The target is a DNA-binding NtrC family response regulator from Hyphomicrobiales, or possibly one domain of it.

Target sequence: MAPFRVLILEDDAILALDLATIVCCWTDADVTSCRSVAQARRALSGGFDFALLDVDVQDGKSYEFARSLKDRSLPFAFVSGSDADDAPDELRDAAFISKPYDQRAIERLVAANAGARRHP

Starting nanobody, numbered sequentially along the chain: QVQLQESGGGLVQAGGSLRLSCAASGSISNIITMGWYRQAPGKQRELVAAITSDGSTNYANSVKGRFTISRDNAANTVYLQMNSLKPEDTAVYYCNVMLQLDETRFRGYWGQGTQVTVSS

In silico complex, binder last:
């Protein structure tokens, strides 16, 4: 069975590890954790089923990267301390989890997207 | 590839104790997190306890003060000491580990589960 491949964009190492732990503990997953938009863009060629994106990371905002995920029909959600209403209009419908987040909210989101993807 | 072998489950009377063990073997690089989850019939899987490589622990509220997680890093083994067991602790207990494959990659593995039954 192919693992659920998840990209995490988060530049706080403690939070990135926490998110990776939640994902790996809720589903059979292969997680790639990136600290910058530039790193995430390079990793994208590896193929992913879902992404969790902080809005503000060390090299800027992730909105443009999120648009590229939307263009590829790659599901994603924001996990951020930024205001969801600050997102560009075309991204306002994206799932958004505010920091500090509830672990169960992340678990539900992962489960929903892993279940929808189960087609190996 | 990594294999997880759980042991220590069984039938015990309320108020009793059990100690679960989970040994990881195979292509082991860097185990960041080891933990125990449980699932009772008709319920969702829930975290029981987790321990990181630096020794930090996290417990479900329902088990705090009764259960203790520990790890032996040299043996790649995690333990769960379960004291003052209650019938509501009855469940299949699963071991989970998260490995860091490289700077950005993480992979989770699950054991097959071990049954714990607490009779009144």
């Amino acid at each position: 069975m192919a693992p659920f491949r998840v990209l995490i964009l988060e530049d706080d190492a403690i939070l990135a590890l926490d998110l990776a732990t939640i994902v790996c503990c809720w589903t059979d997953a292969d997680v790639t954790s990136c600290r910058s938009v530039a790193q995430a863009r390079r990793a994208l060629s590896g193929g992913f089923d879902f992404a969790l994106l902080d809005v503000d990371v060390q090299d800027g905002k992730s909105y443009e990267f999120a648009r590229s995920l939307k263009d590829r029909s790659l599901p994603f959600a924001f996990v951020s301390g930024s205001d969801a209403d600050d997102a560009p209009d075309e991204l306002r419908d994206a799932a958004f989890i505010s920091k500090p987040y509830d672990q169960r909210a992340i678990e539900r989101l992962v489960a929903a997207n892993a279940g929808a993807r189960r087609h190996p | 590839q990594v294999q997880l072998q759980e042991s220590g489950g069984g039938l015990v009377q309320a108020g009793g104790s059990l100690r679960l063990s989970c040994a990881a073997s195979g292509s082991i690089s860097n185990i960041i997190t080891m933990g125990w989850y449980r699932q009772a019939p008709g319920k969702q899987r829930e975290l029981v306890a987790a321990i990181t490589s630096d020794g930090s622990t996290n417990y479900a509220n329902s088990v705090k003060g009764r259960f203790t997680i520990s790890r032996d890093n040299a043996a790649n083994t995690v333990y769960l000491q379960m004291n003052s067991l209650k019938p509501e602790d009855t469940a299949v207990y699963y071991c989970n580990v998260m490995l860091q494959l490289d700077e950005t990659r993480f992979r989770g593995y699950w054991g097959q589960g071990t049954q714990v039954t607490v009779s009144s």

All structures and effects described here are computed predictions, and none has been measured in the lab.

## Variant 1: N96M

The nanobody's N96, at the base of CDR3, rests against C25 on a target helix. Replacing it with methionine is predicted to weaken binding. The variant has no reliable docked position, so its contacts are unknown, but a longer, nonpolar side chain may fit poorly here. The starting design remains the baseline.

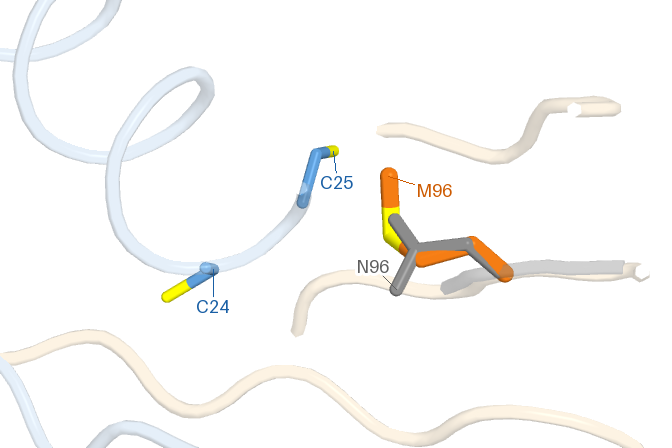
N96M laid onto the earlier design's pose near target C24 and C25, with the old side chain gray, the new one orange and the target blue. Each close-up shows one of several predicted models, with close polar atoms joined by dashes; the text follows the consensus of the predictions, so the two can differ.

## Variant 2: E103I/F106R

In CDR3, E103 forms a salt bridge with target R35. F106 nestles against target L17, A20, V31 and S33, and shares a backbone hydrogen bond with V31.

The double mutant is predicted to bind much more weakly and cannot be placed with confidence. Losing the salt bridge and putting a charge on a largely hydrophobic patch could each be responsible.

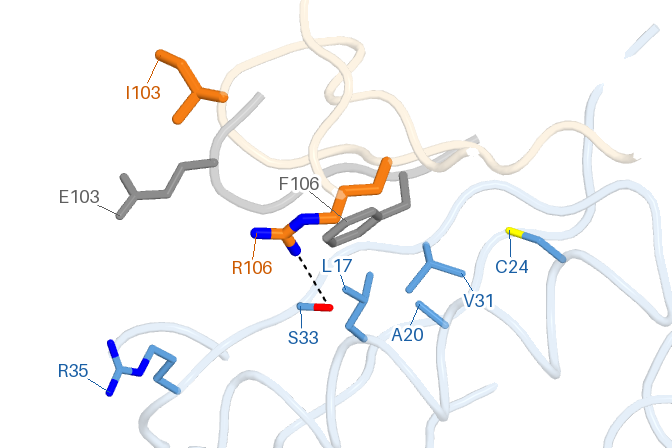
E103I/F106R beside target L17, A20, V31, S33 and R35.

## Variant 3: T104L/F106L/R107Q/G108S

These mutations change the stretch of CDR3 that runs along a target strand. T104 makes a backbone hydrogen bond with target S33, F106 covers the hydrophobic patch, R107 lies against target D30, and G108 grazes target C24 and A29.

Together they are predicted to weaken binding sharply, leaving the pose uncertain. Leucine may underfill the phenylalanine's space, or serine may crowd the glycine's, but the effects cannot be separated.

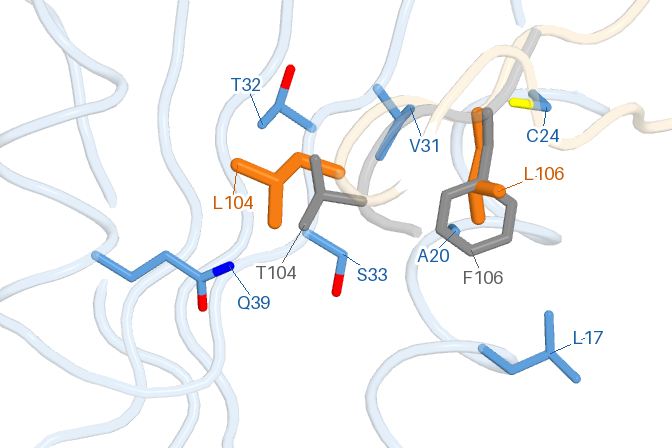
T104L and F106L laid onto the earlier design's pose, near target L17, A20, V31 and S33.

## Variant 4: R107L

Here only R107, the CDR3 residue lying against target D30, changes. Leucine is predicted to strengthen binding, and this variant becomes the baseline.

L107 keeps the D30 contact. Elsewhere, framework W110 gains a hydrogen bond to the backbone of target C24, while F106 loses touch with target S33. Arginine looks like the natural partner for aspartate, but it had no salt bridge here, and a shorter, nonpolar side chain may let the loop settle better.

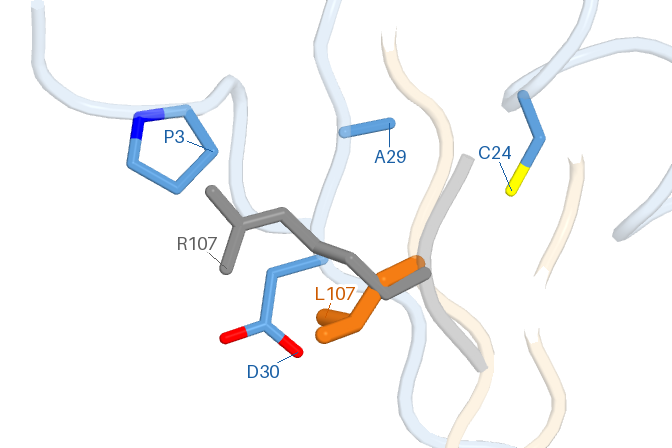
R107L with target P3, C24, A29 and D30.

## Variant 5: T33L

The nanobody's T33, in CDR1, has no consistent contact with the target. With leucine there, the design is predicted to bind more tightly, so T33L joins the baseline.

L33 just reaches T21 and C25 on the target helix. The extra length probably adds a little hydrophobic cover at the edge of the interface.

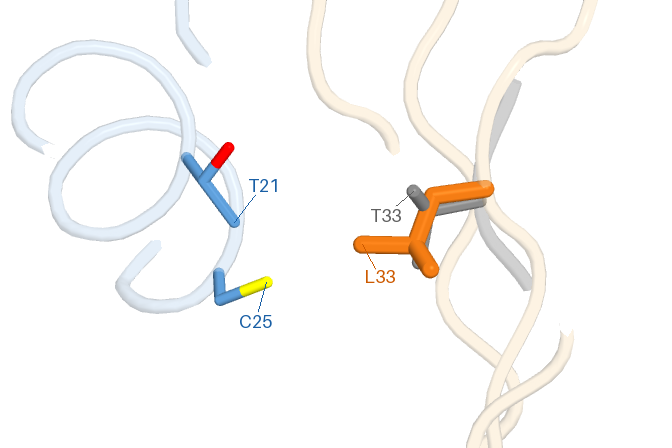
T33L next to target T21 and C25.

## Variant 6: N96V

In the current baseline, N96 both touches target C25 and hydrogen-bonds to the backbone of target C24. Valine is predicted to weaken binding severely.

V96 still meets C25, but the hydrogen bond is gone. That suggests asparagine's polar amide is what matters, which would also explain the result with methionine.

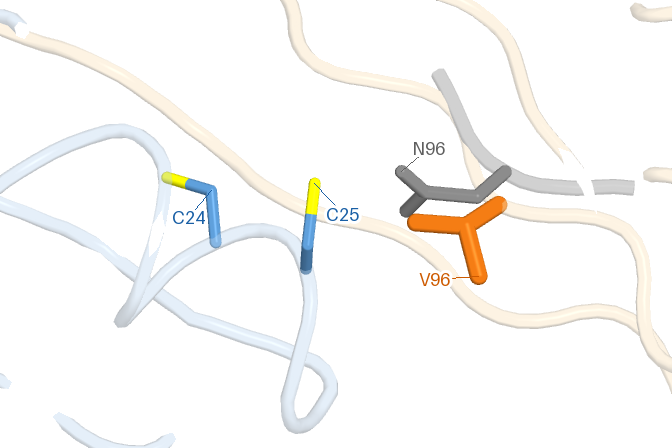
N96V beside target C24 and C25.

## Variant 7: L33F

The nanobody's L33 brushes target T21 and C25. Swapping it for phenylalanine leaves predicted binding about the same.

The ring makes fuller contact with C25, to no clear benefit. This position seems to accept extra hydrophobic bulk without rewarding it, and the baseline keeps leucine.

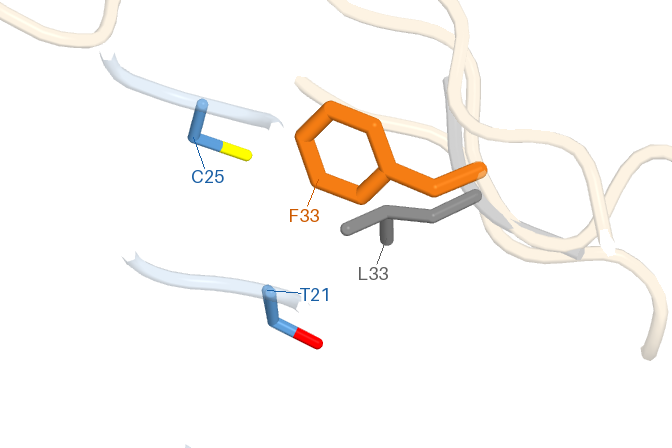
L33F near target T21 and C25.

## Variant 8: L33F/N96K/T104I/F106W

L33F now comes with three CDR3 mutations. N96 holds the backbone of target C24, T104 pairs with the backbone of target S33, and F106 sits against target L17, A20 and V31.

This variant is predicted to bind far more weakly, and no trustworthy pose emerges. L33F was neutral alone, so suspicion falls on the others. Lysine may disrupt the hydrogen bond at 96 and tryptophan may be too large at 106, though neither is isolated.

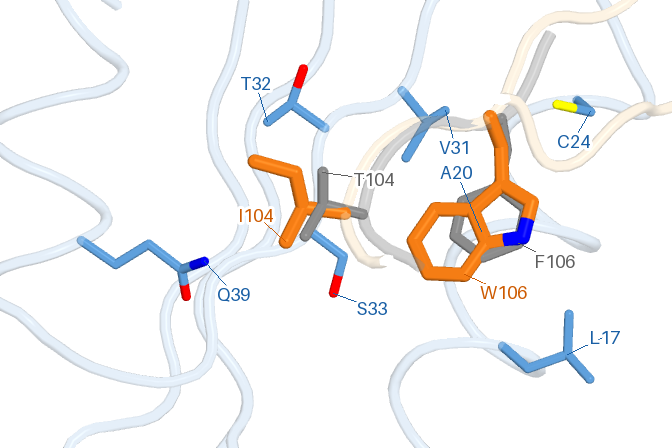
T104I and F106W with target L17, A20, V31 and S33.

## Variant 9: D102S/Y109L

Both positions are in CDR3, where D102 makes no lasting target contact and Y109 only skims target D28. The pair is predicted to strengthen binding and is carried forward.

S102 also stays clear of the target, and L109 still skims D28, so the contacts do not explain the gain.

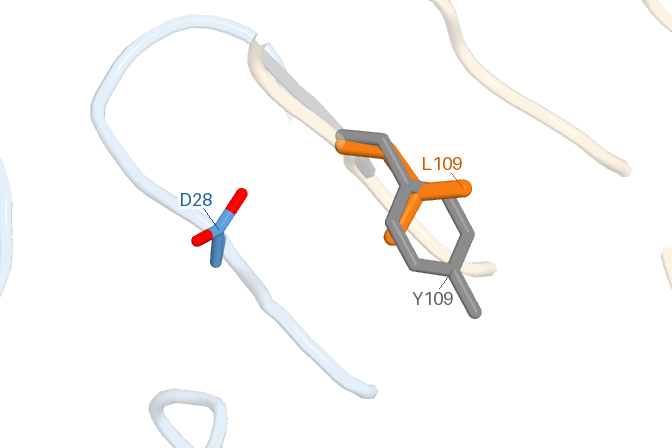
Y109L beside target D28.

## Variant 10: I31V/M34E/S53G/Q100R

The nanobody's I31 and M34 are in CDR1, S53 is in CDR2 and Q100 is in CDR3. None touches the target consistently. The variant is predicted to bind more tightly, and all four mutations enter the baseline.

The only new contact is a light one between R100 and target L17. Effects on loop shape are possible, but no single mutation can be credited.

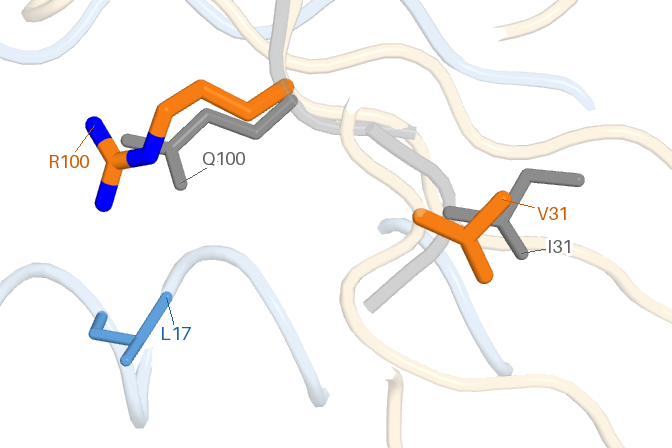
I31V and Q100R, shown with target L17.

## Variant 11: L33T/L107R

This variant restores two starting residues, replacing the nanobody's L33, near target T21 and C25, and L107, against target D30. The reversal is predicted to weaken binding.

Threonine only grazes C25. R107 touches target P3 and D30 and hydrogen-bonds to the backbone of target A29, while framework R45 gains a hydrogen bond to target H119. These added contacts do not account for the result, but it agrees with the earlier gains from each leucine, and both stay.

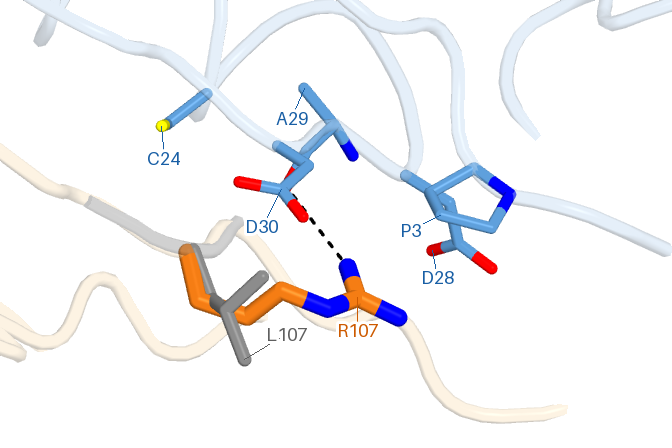
L107R among target P3, D28, A29 and D30.

## Variant 12: M98L

M98 in CDR3 lies across A20, T21 and C24 on the target helix. Leucine is predicted to weaken binding greatly.

L98 keeps T21 and C24 but loses A20. Although the two residues are similar in size and both hydrophobic, methionine's flexible, unbranched chain probably follows this surface better.

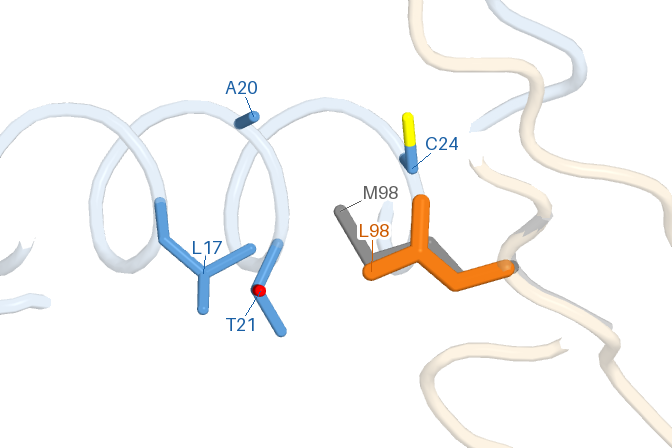
M98L facing target A20, T21 and C24.

## Variant 13: F106Y

F106 contacts target L17, A20 and V31, with a backbone hydrogen bond to V31. Tyrosine is predicted to bind about as tightly.

Y106 preserves all of these interactions, suggesting that the shared ring does the work and the hydroxyl is simply tolerated. Phenylalanine stays in the baseline.

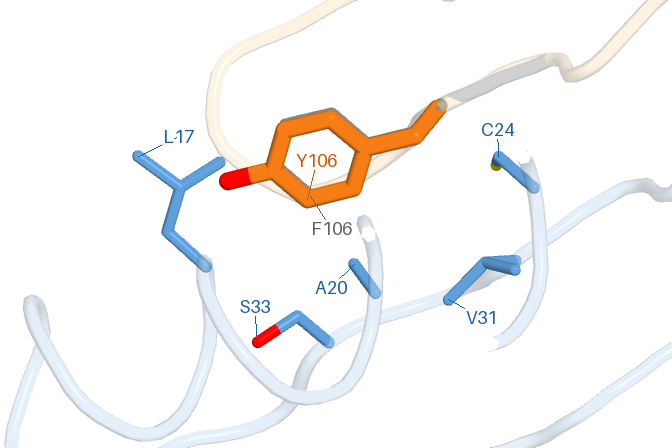
F106Y against target L17, A20 and V31.

## Variant 14: N96R/M98W

Both residues face the target helix, with N96 bonded to the backbone of C24 and M98 spanning A20, T21 and C24. Predicted binding is far weaker with this pair, and the docking becomes unreliable.

Two larger side chains may crowd the helix. Their shares are unknown, though each position has already proved sensitive alone.

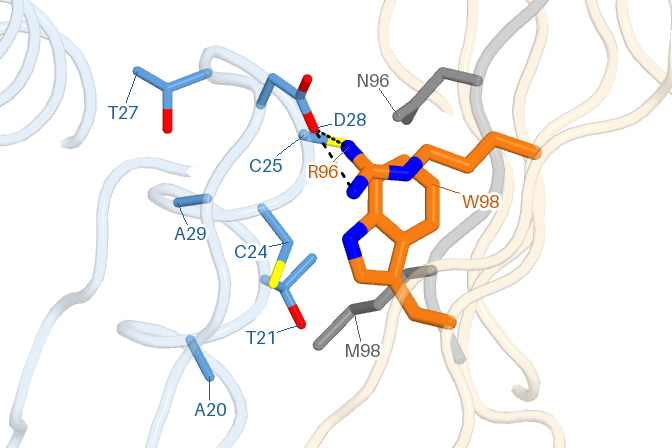
N96R/M98W near target A20, T21, C24 and C25.

## Variant 15: I32T

The nanobody's I32, in CDR1, makes a glancing contact with target L17. The threonine variant is predicted to bind more weakly.

The light contact survives, so the cause is unclear. A polar hydroxyl may be a poorer neighbor for leucine, or isoleucine may help support the nanobody's own loops.

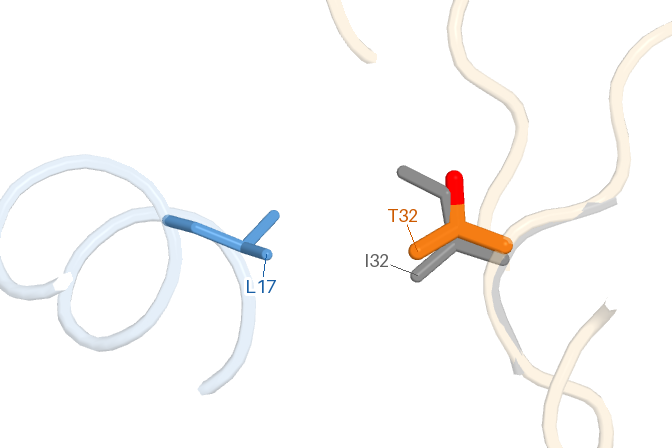
The nanobody's I32T mutation beside target L17.

## Variant 16: M98V/L107R

M98 covers target A20, T21 and C24, and L107 rests on target D30. Changing them to valine and arginine is predicted to weaken binding.

V98 reaches only C24. R107 again adds target P3 and the backbone of A29, the nanobody's I32 moves against target L17, and its R105 hydrogen-bonds to target T32. Either mutation could contribute to the loss. It is milder than with M98L even though valine touches less of the helix, so reach alone cannot explain position 98.

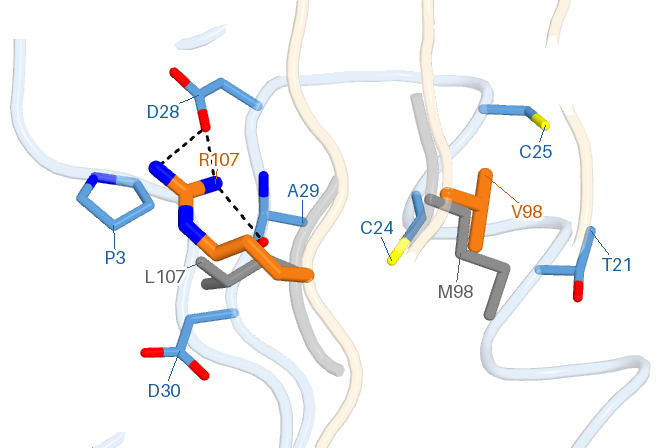
M98V/L107R with target P3, T21, C24, A29 and D30.

## Variant 17: L33Y/L107Y

Tyrosines replace the nanobody's L33, at the edge of target T21 and C25, and L107, against target D30. The result is predicted to bind more weakly, so the baseline stands.

Y33 leans on C25 and Y107 keeps D30, which offers no obvious explanation. Since phenylalanine was tolerated at 33, the added hydroxyl there or the bulk at 107 may be responsible.

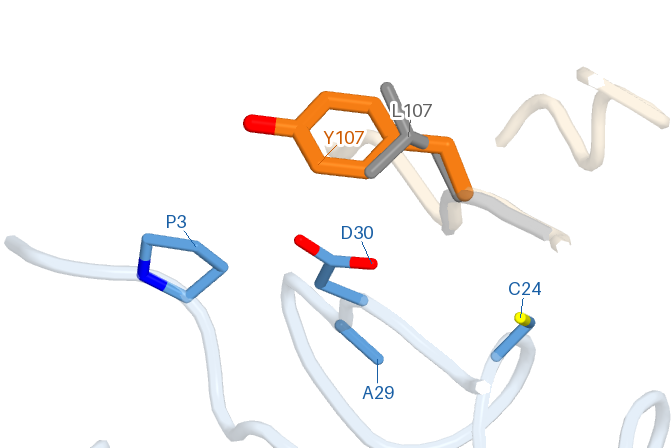
L107Y near target P3, C24, A29 and D30.

## What the target wants

The best design is variant 10, which carries I31V/T33L/M34E/S53G/Q100R/D102S/R107L/Y109L. It has a confidently modelled interface and is predicted to bind much more tightly than the starting nanobody.

Final sequence: QVQLQESGGGLVQAGGSLRLSCAASGSISNVILEGWYRQAPGKQRELVAAITGDGSTNYANSVKGRFTISRDNAANTVYLQMNSLKPEDTAVYYCNVMLRLSETRFLGLWGQGTQVTVSS

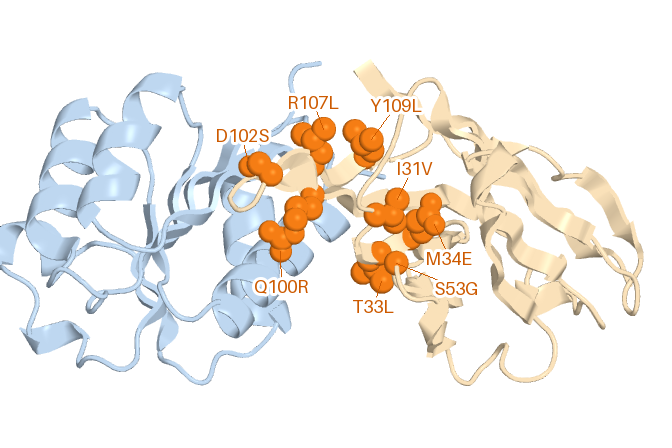
The final complex, with the target pale blue, the nanobody pale orange and side chains that differ from the start as orange spheres.

The predictions favor a CDR3 that runs along the target's strand, with backbone hydrogen bonds from T104, F106 and G108 to target S33, V31 and A29, and a salt bridge from R105 to target D30. The framework extends the interface. W110 lies against target C25 through D28 and H119, R45 bonds to the backbone of target W26, and Y94 and G111 engage the target's C-terminal tail.

Three CDR3 side chains appear central. The predictions favor asparagine at 96 to hydrogen-bond with the backbone of target C24, methionine at 98 to lie across the helix, and phenylalanine or tyrosine at 106 to cover target L17, A20 and V31. Around these, they favor leucine at nanobody position 107, leucine or phenylalanine at 33, and isoleucine at 32.

The changes they disfavor are nonpolar replacements at 96, branched side chains at 98, threonine at 32 and a return to arginine at 107. Charged or oversized residues at the three central positions also look risky, although those were only tried alongside other mutations.